Shaping a nanobody against an antitoxin domain

A lone tryptophan, set in a helix, marks our binding site on a Marinobacter protein containing an antitoxin Xre/MbcA/ParS-like toxin-binding domain. The binder is a nanobody, and numbering runs sequentially along each chain. Structures and outcomes here all come from computation, with no affinity measured.

Target: MSQDNVDLNTLRMTAIAEAVELFEGNQKLADQWLSGPVRALGDKKPNDLLKYEEGIQQVRDVIGRLEHGIVT

Starting nanobody: QVQLQQSGGGLVQAGGSLRLSCAASGRTSSIIVMGWFRQAPGKEREFVGGINMRRGRTTYADSVRGRFTISRDDAKATVYLQMNSLKPEDTAVYYCATVTRELLVNYGGDDYIWGQGTQVTVSS

Folding the sequences together gives this model.
């Protein structure tokens, strides 16, 4: 029996929480970023990518690069 | 609303050291990252390293890892690039750059705010 099923909603909520933390708890700015095109995501919207696992990881990677001081 | 002023640079022999500075002014609390890029003649601008201003976490390009160190002085809103064990291939114009929270949400505008550039020349 596999007990390793990934809960997509949990991963999505994790990515959203990471975005809010990037904006220092400013929910309005985080929501604005999540709803608009992002060049580092090929001009895709984070909210559209958050609908599937690979897209969630792409959003988390952009946030993670900024949290580690990468300017790209 | 953020401006970057660079200083440092110059001519140094291989094996030497230099320290570059990047002083931010304006709405510096909105800065997420400060980073360094360089561009040698005829080459594309390349990432050198950067620091997350809230967490202090740094990342470096492989070509400079172990030789270059980024540090910050929060009292002056200034970031430094300490360059040790310099090689002729480090010769380039060095640019500091920043991403602000406002730049992140303002799609269609500039991706970064850039400093004016500082020449570093490493001779044999």
């Amino acid at each position: 029996m596999s007990q390793d099923n990934v809960d997509l909603n949990t991963l999505r909520m994790t990515a959203i929480a990471e975005a809010v933390e990037l904006f220092e708890g400013n929910q309005k700015l985080a929501d604005q970023w999540l709803s608009g095109p992002v060049r580092a995501l090929g001009d895709k919207k984070p909210n559209d990518l958050l609908k599937y696992e690979e897209g969630i990881q792409q959003v988390r990677d952009v946030i993670g690069r900024l949290e580690h001081g990468i300017v790209t | 609303q953020v401006q970057l002023q660079q200083s440092g640079g110059g001519l140094v022999q291989a094996g030497g050291s230099l320290r570059l500075s990047c002083a931010a002014s304006g709405r510096t609390s909105s800065i997420i990252v400060m980073g360094w890029f360089r561009q040698a003649p005829g080459k594309e601008r390349e990432f050198v390293g950067g620091i997350n201003m809230r967490r202090g976490r740094t990342t470096y390009a492989d070509s400079v890892r172990g030789r270059f160190t980024i540090s910050r002085d929060d009292a002056k809103a200034t970031v430094y690039l300490q360059m040790n064990s310099l090689k002729p291939e480090d010769t380039a114009v060095y640019y500091c750059a920043t991403v602000t929270r406002e730049l992140l949400v303002n799609y269609g505008g500039d991706d970064y705010i850039w400093g004016q550039g500082t020449q570093v020349t490493v001779s044999s």

Mutations are always in the nanobody, and each mutant is made from and compared with the running best, initially this starting design.

1. Q: What does R57L+R101T, in CDR2 and CDR3, do? A: The predicted effect is neutral, and we keep the starting design. Leu57 touches target His68, as arginine did. Thr101 keeps target Phe23 but loses the Glu24 salt bridge and Leu22 backbone hydrogen bond. Binder Tyr107 gains a bond to the target's Gly36 backbone, perhaps compensating.

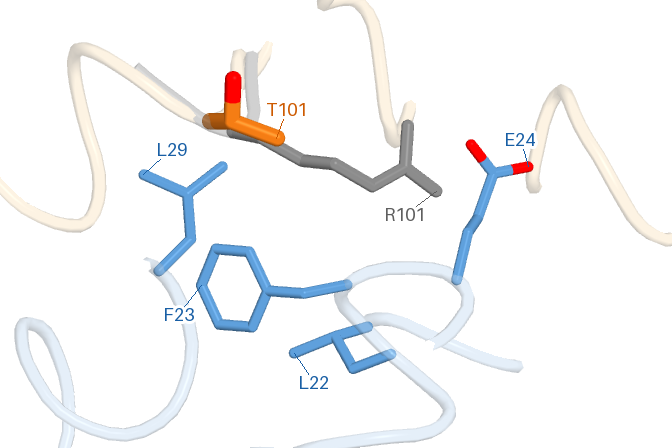
R101T beside target Leu22, Phe23 and Glu24, with the old side chain gray, the new orange and target residues blue. Dashes in these pictures mark polar contacts in a single prediction; the text counts only contacts that most of the models share.

2. Q: How about V33A+L104I, in CDR1 and CDR3? A: It comes out far behind in the prediction, with no reliable placement. Binder Val33 and Leu104 both rested against target Leu66, with Leu104 also meeting Phe23. Shrinking one and reshaping the other may loosen this hydrophobic fit.

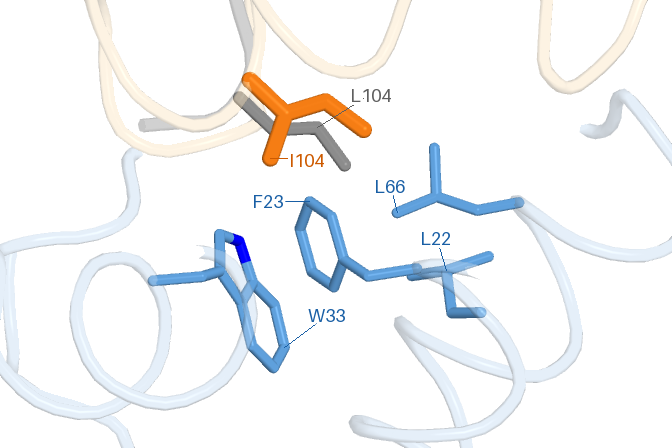
L104I near target Phe23, Trp33 and Leu66.

3. Q: And I51F in CDR2 with Y107L in CDR3, as I51F+Y107L? A: The predicted effect is strongly negative. Position 51 still grazes target Gly69, and Leu107 still meets target Pro37, so the contacts explain little. An aromatic ring may suit proline's flat face better.

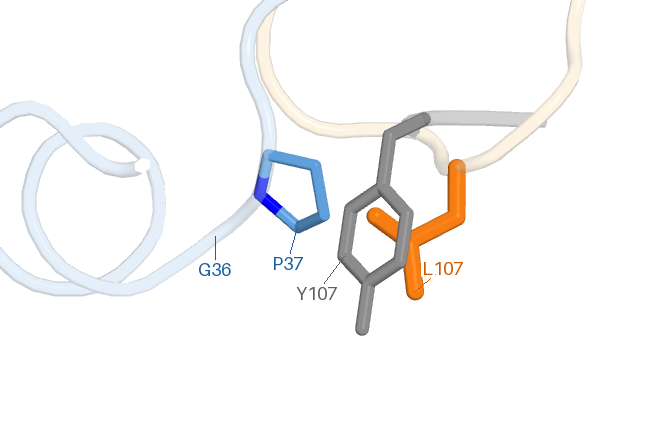
Y107L beside target Gly36 and Pro37.

4. Q: What follows from G35P+R55K+V105R, one mutation per CDR? A: It is predicted to impair binding greatly, and its position is uncertain. Gly35 lay near target Val71, Arg55 paired with target Glu21 and Glu67, and Val105 nestled against target Phe23, Gln32 and Trp33. Proline may strain the backbone, or arginine may crowd the aromatics.

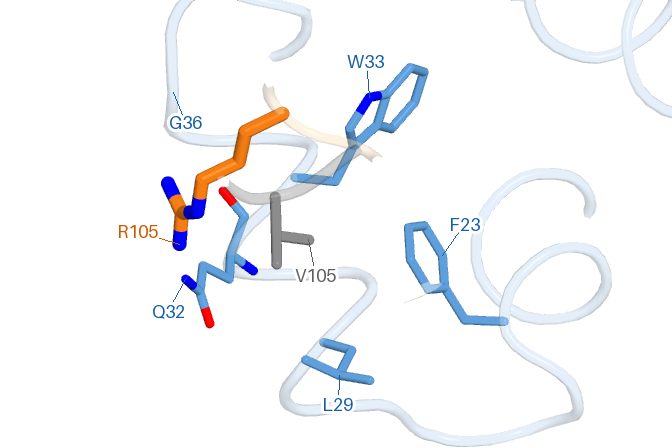
V105R laid onto the earlier pose, near target Phe23, Gln32 and Trp33.

5. Q: Where does V33H+L104V+Y112K, in CDR1 and CDR3, land? A: Far behind in the prediction. His33 hydrogen-bonds to the target backbone at Leu66, Gly69 and Val71, and Val104 adds target Trp33. But Lys112 gives up tyrosine's hold on target Val71 and Thr72, and framework Phe37 also leaves Val71. New hydrogen bonds need not repay lost packing.

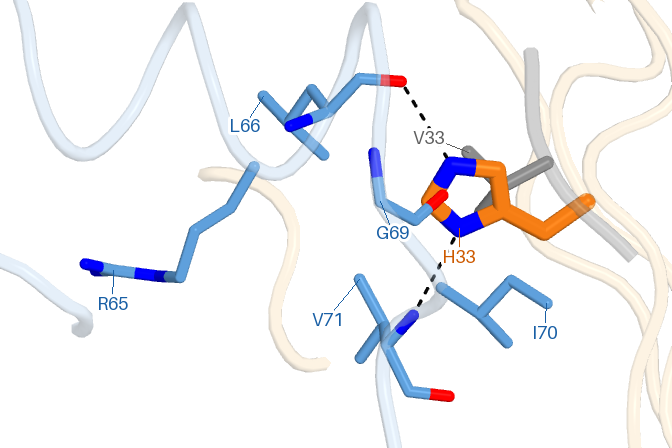
V33H beside target Leu66, Gly69 and Val71.

6. Q: What of V33E+L104W, in the same loops? A: The predicted effect is heavily negative, and no dependable complex emerges. A charge and a bulky ring replace the aliphatic pair around target Leu66, and either could be a poor fit.

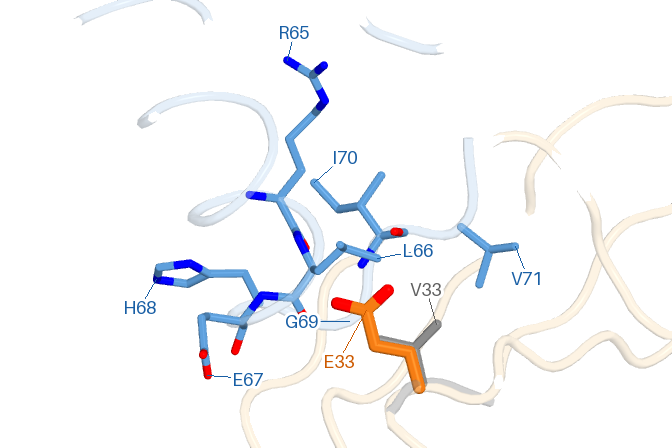
V33E laid onto the earlier pose, near target Leu66, Gly69 and Val71.

7. Q: How does V33A+V105P+Y112L, also in CDR1 and CDR3, fare? A: It comes out level in the prediction and is not kept. Ala33 retains only target Gly69, and Leu112 only Val71. Pro105 keeps target Trp33 and makes a backbone hydrogen bond with Arg39. Binder Ile32 and Val99 reach target Leu66 and Val71, possibly offsetting the losses. So V33A can be tolerated in some company.

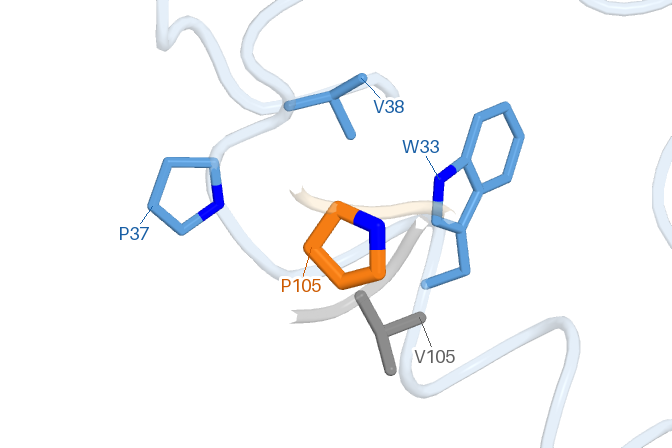
V105P near target Trp33 and Pro37, with the old binder laid onto the new pose.

8. Q: What happens in CDR2 with G50A+R54T? A: Binding is predicted to be greatly impaired, with no trustworthy pose. Arg54 formed a salt bridge with target Glu67 and bonded to Glu21's backbone; threonine is short and uncharged. Alternatively, Ala50 may lack room where glycine skirted target His68 and Gly69.

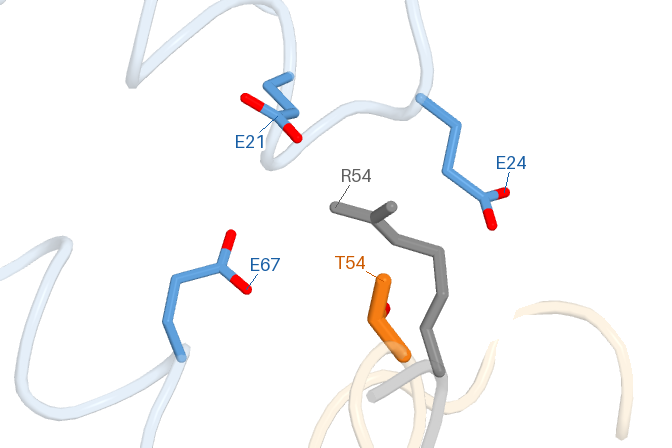
R54T laid onto the earlier pose, near target Glu21, Glu24 and Glu67.

9. Q: And R57E+L104Y+D111R, across CDR2 and CDR3? A: The predicted effect is sharply negative. Glu57 keeps target His68, while Tyr104 trades target Phe23 for Trp33. Arg111 loses the salt bridge to target Arg39, as expected of like charges, though binder Asp110 takes it over, leaving the cause unclear.

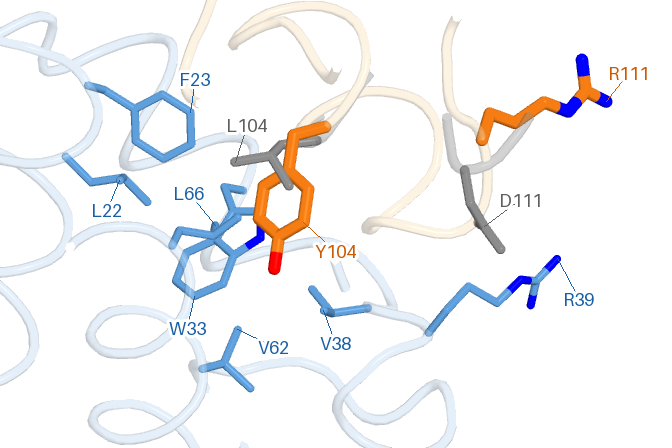
L104Y and D111R with target Phe23, Trp33, Arg39 and Leu66.

10. Q: What does I32G+Y107R, in CDR1 and CDR3, bring? A: It falls far behind in the prediction, without a credible pose. Ile32 only brushed target Leu22 and Leu66, but glycine may slacken its loop. Arg107 replaces the ring on target Pro37 with a positive charge near Arg39.

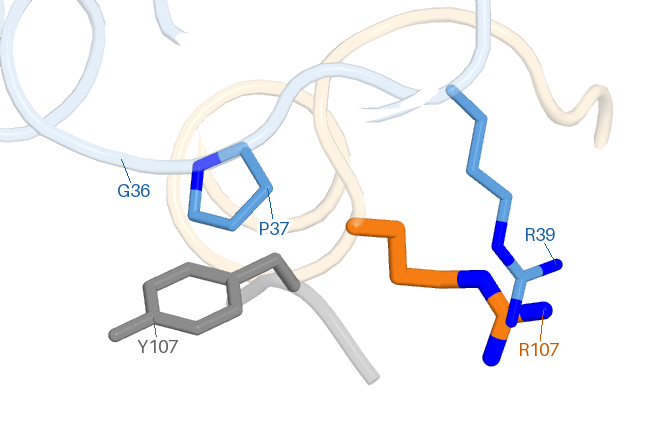
Y107R near target Gly36, Pro37 and Arg39.

11. Q: What about R55S+V105I, in CDR2 and CDR3? A: Predicted binding is essentially unchanged, so the running best stays. Ile105 preserves valine's contacts with target Phe23, Gln32 and Trp33. Ser55 loses the salt bridges to target Glu21 and Glu67, suggesting they are dispensable here.

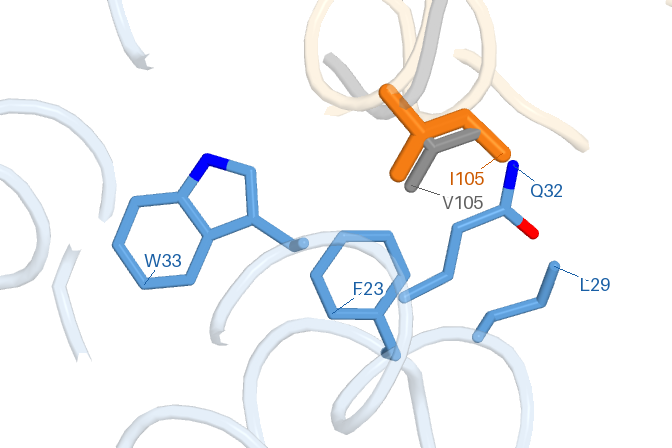
V105I against target Phe23, Gln32 and Trp33.

12. Q: How does G35T+R101D+Y112N, in CDR1 and CDR3, compare? A: It is predicted to improve binding and becomes the running best. Thr35 fills space beside target Ile70 and Val71 and bonds to the Gly69 and Val71 backbones. Asp101 gives up target Leu22 and Glu24 but touches Phe23 and Leu29. Asn112 keeps target Val71 and releases Thr72. The new contacts at 35 may help, but no mutation is isolated.

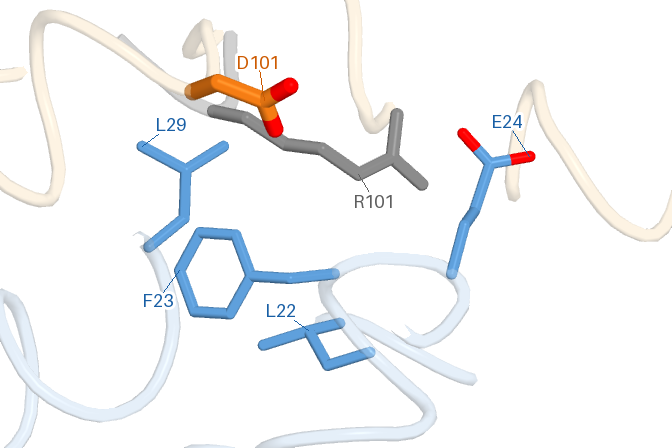
R101D among target Phe23, Glu24 and Leu29.

13. Q: What does T98Y+N112K do within CDR3? A: It comes out behind in the prediction. Lys112 keeps target Val71 and bonds to Thr72's backbone, but Tyr98 loses threonine's faint touch on Val71. Binder Thr35 loses its Ile70 contact and Val71 bond, so the larger side chains may unsettle this corner.

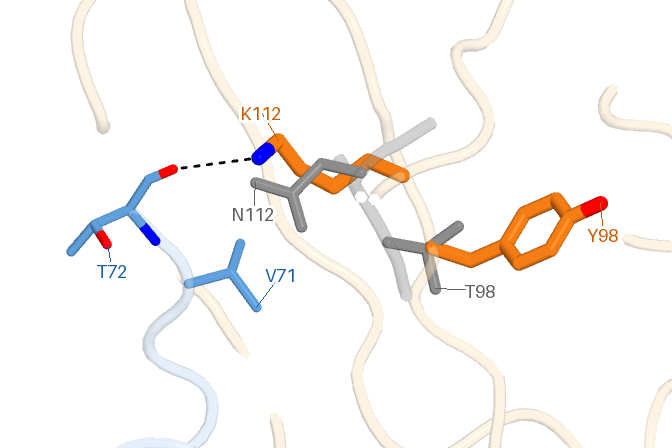
N112K and T98Y near target Val71 and Thr72.

14. Q: And T35H+G109F, in CDR1 and CDR3? A: The predicted effect is severely negative, and the placement is unreliable. Histidine may be too large for threonine's space against target Gly69, Ile70 and Val71. Phenylalanine could also distort the loop where glycine passed target Arg39.

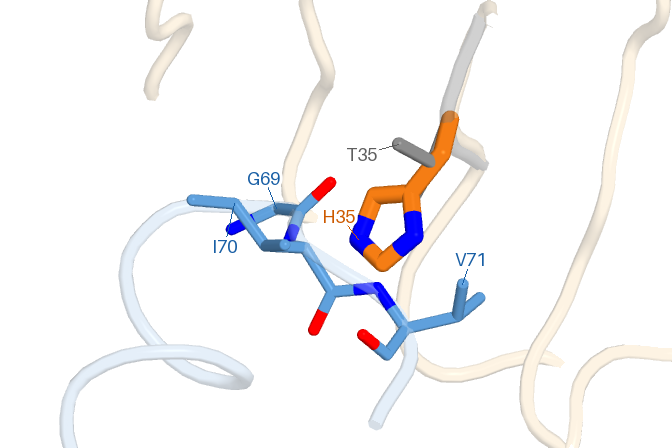
T35H laid onto the earlier pose, near target Gly69, Ile70 and Val71.

15. Q: What about T35A+N112Q, in those same loops? A: It comes out ahead in the prediction and is carried forward. Ala35 drops threonine's hydrogen bonds but still meets target Val71, as does Gln112. Binder Thr59, Val99 and Tyr107 gain contact with target Ile70, Val71 and Pro37, respectively. Close fit may matter more here than those bonds.

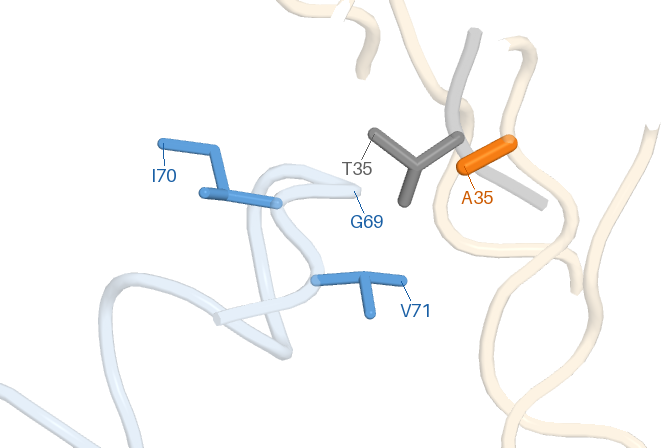
T35A beside target Gly69, Ile70 and Val71.

16. Q: Where does V33A+N52R, in CDR1 and CDR2, end up? A: Far behind in the prediction, with no convincing pose. Asn52 bonded to target Leu66's backbone and lay against Glu67. Arginine may be too long there, just as Ala33 thins the packing around Leu66.

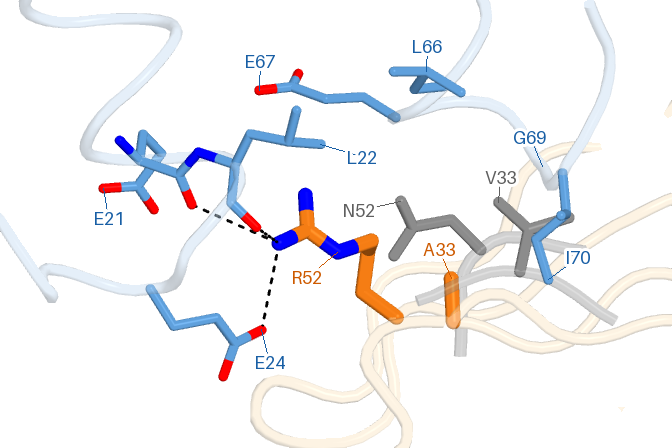
N52R and V33A near target Leu66, Glu67 and Gly69.

17. Q: What comes of R54F+D101W+Y107W, in CDR2 and CDR3? A: It is predicted to impair binding greatly. In the running best, Arg54 pairs with target Glu24 and bonds to Leu22's backbone; phenylalanine can do neither. Trp107 keeps target Pro37 but loses tyrosine's hydrogen bond to Asp43. Trp101 adds contact with Glu24, apparently too little to compensate.

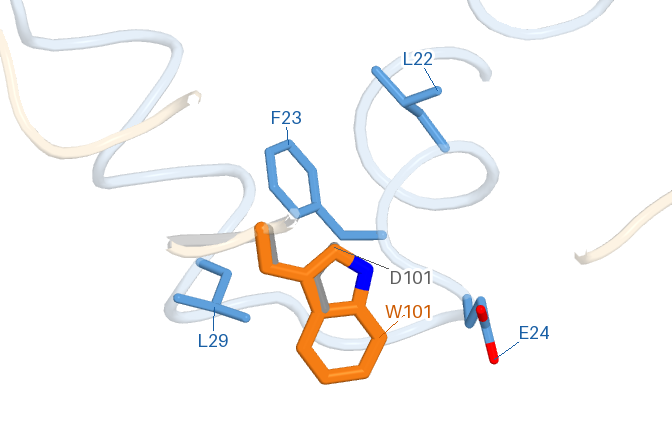
D101W among target Phe23, Glu24 and Leu29.

18. Q: And R55V+D111Y, in CDR2 and CDR3? A: The predicted effect is strongly negative. Val55 loses the target Glu67 salt bridge and Glu21 backbone bond. Tyr111 leaves target Arg39 for Val71, and binder Tyr107 slips off Pro37. Since serine was tolerated at 55, losing Asp111 is a plausible cause, though unproven.

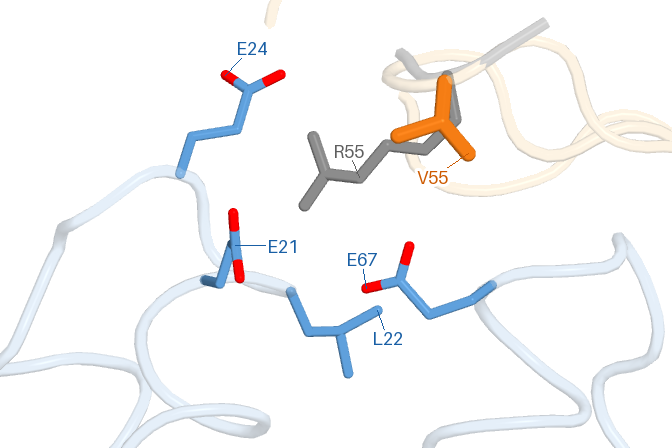
R55V near target Glu21, Glu24 and Glu67.

The best design overall is mutant 15, carrying G35A+R101D+Y112Q relative to the start. It comes out ahead of the start in the prediction, with a confidently modelled interface.

Final nanobody: QVQLQQSGGGLVQAGGSLRLSCAASGRTSSIIVMAWFRQAPGKEREFVGGINMRRGRTTYADSVRGRFTISRDDAKATVYLQMNSLKPEDTAVYYCATVTDELLVNYGGDDQIWGQGTQVTVSS

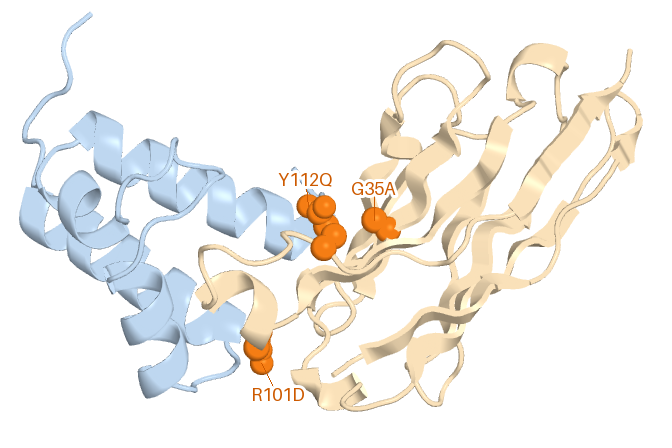
The final complex, with the target pale blue, the binder pale orange and side chains that differ from the start as orange spheres.

What does this target want? The predictions favor a close hydrophobic fit: binder Val33 and Leu104 around target Leu66, valine or isoleucine at 105 against Phe23 and Trp33, and framework Phe47 and Phe37 against Ile70 and Val71. Beside Val71, they favor a small residue at 35 and a neutral one such as glutamine at 112. Around this core, they favor keeping binder Asn52 at the Leu66 backbone, Arg54 by the acidic patch, Tyr107 on Pro37 and Asp111 opposite Arg39. Positions 55, 57 and 101 appear more forgiving.

The predictions discourage histidine or proline at 35, charge at 33 or 105, lysine at 112, and replacing Leu104. Every mutation came with others, so these preferences remain inferences.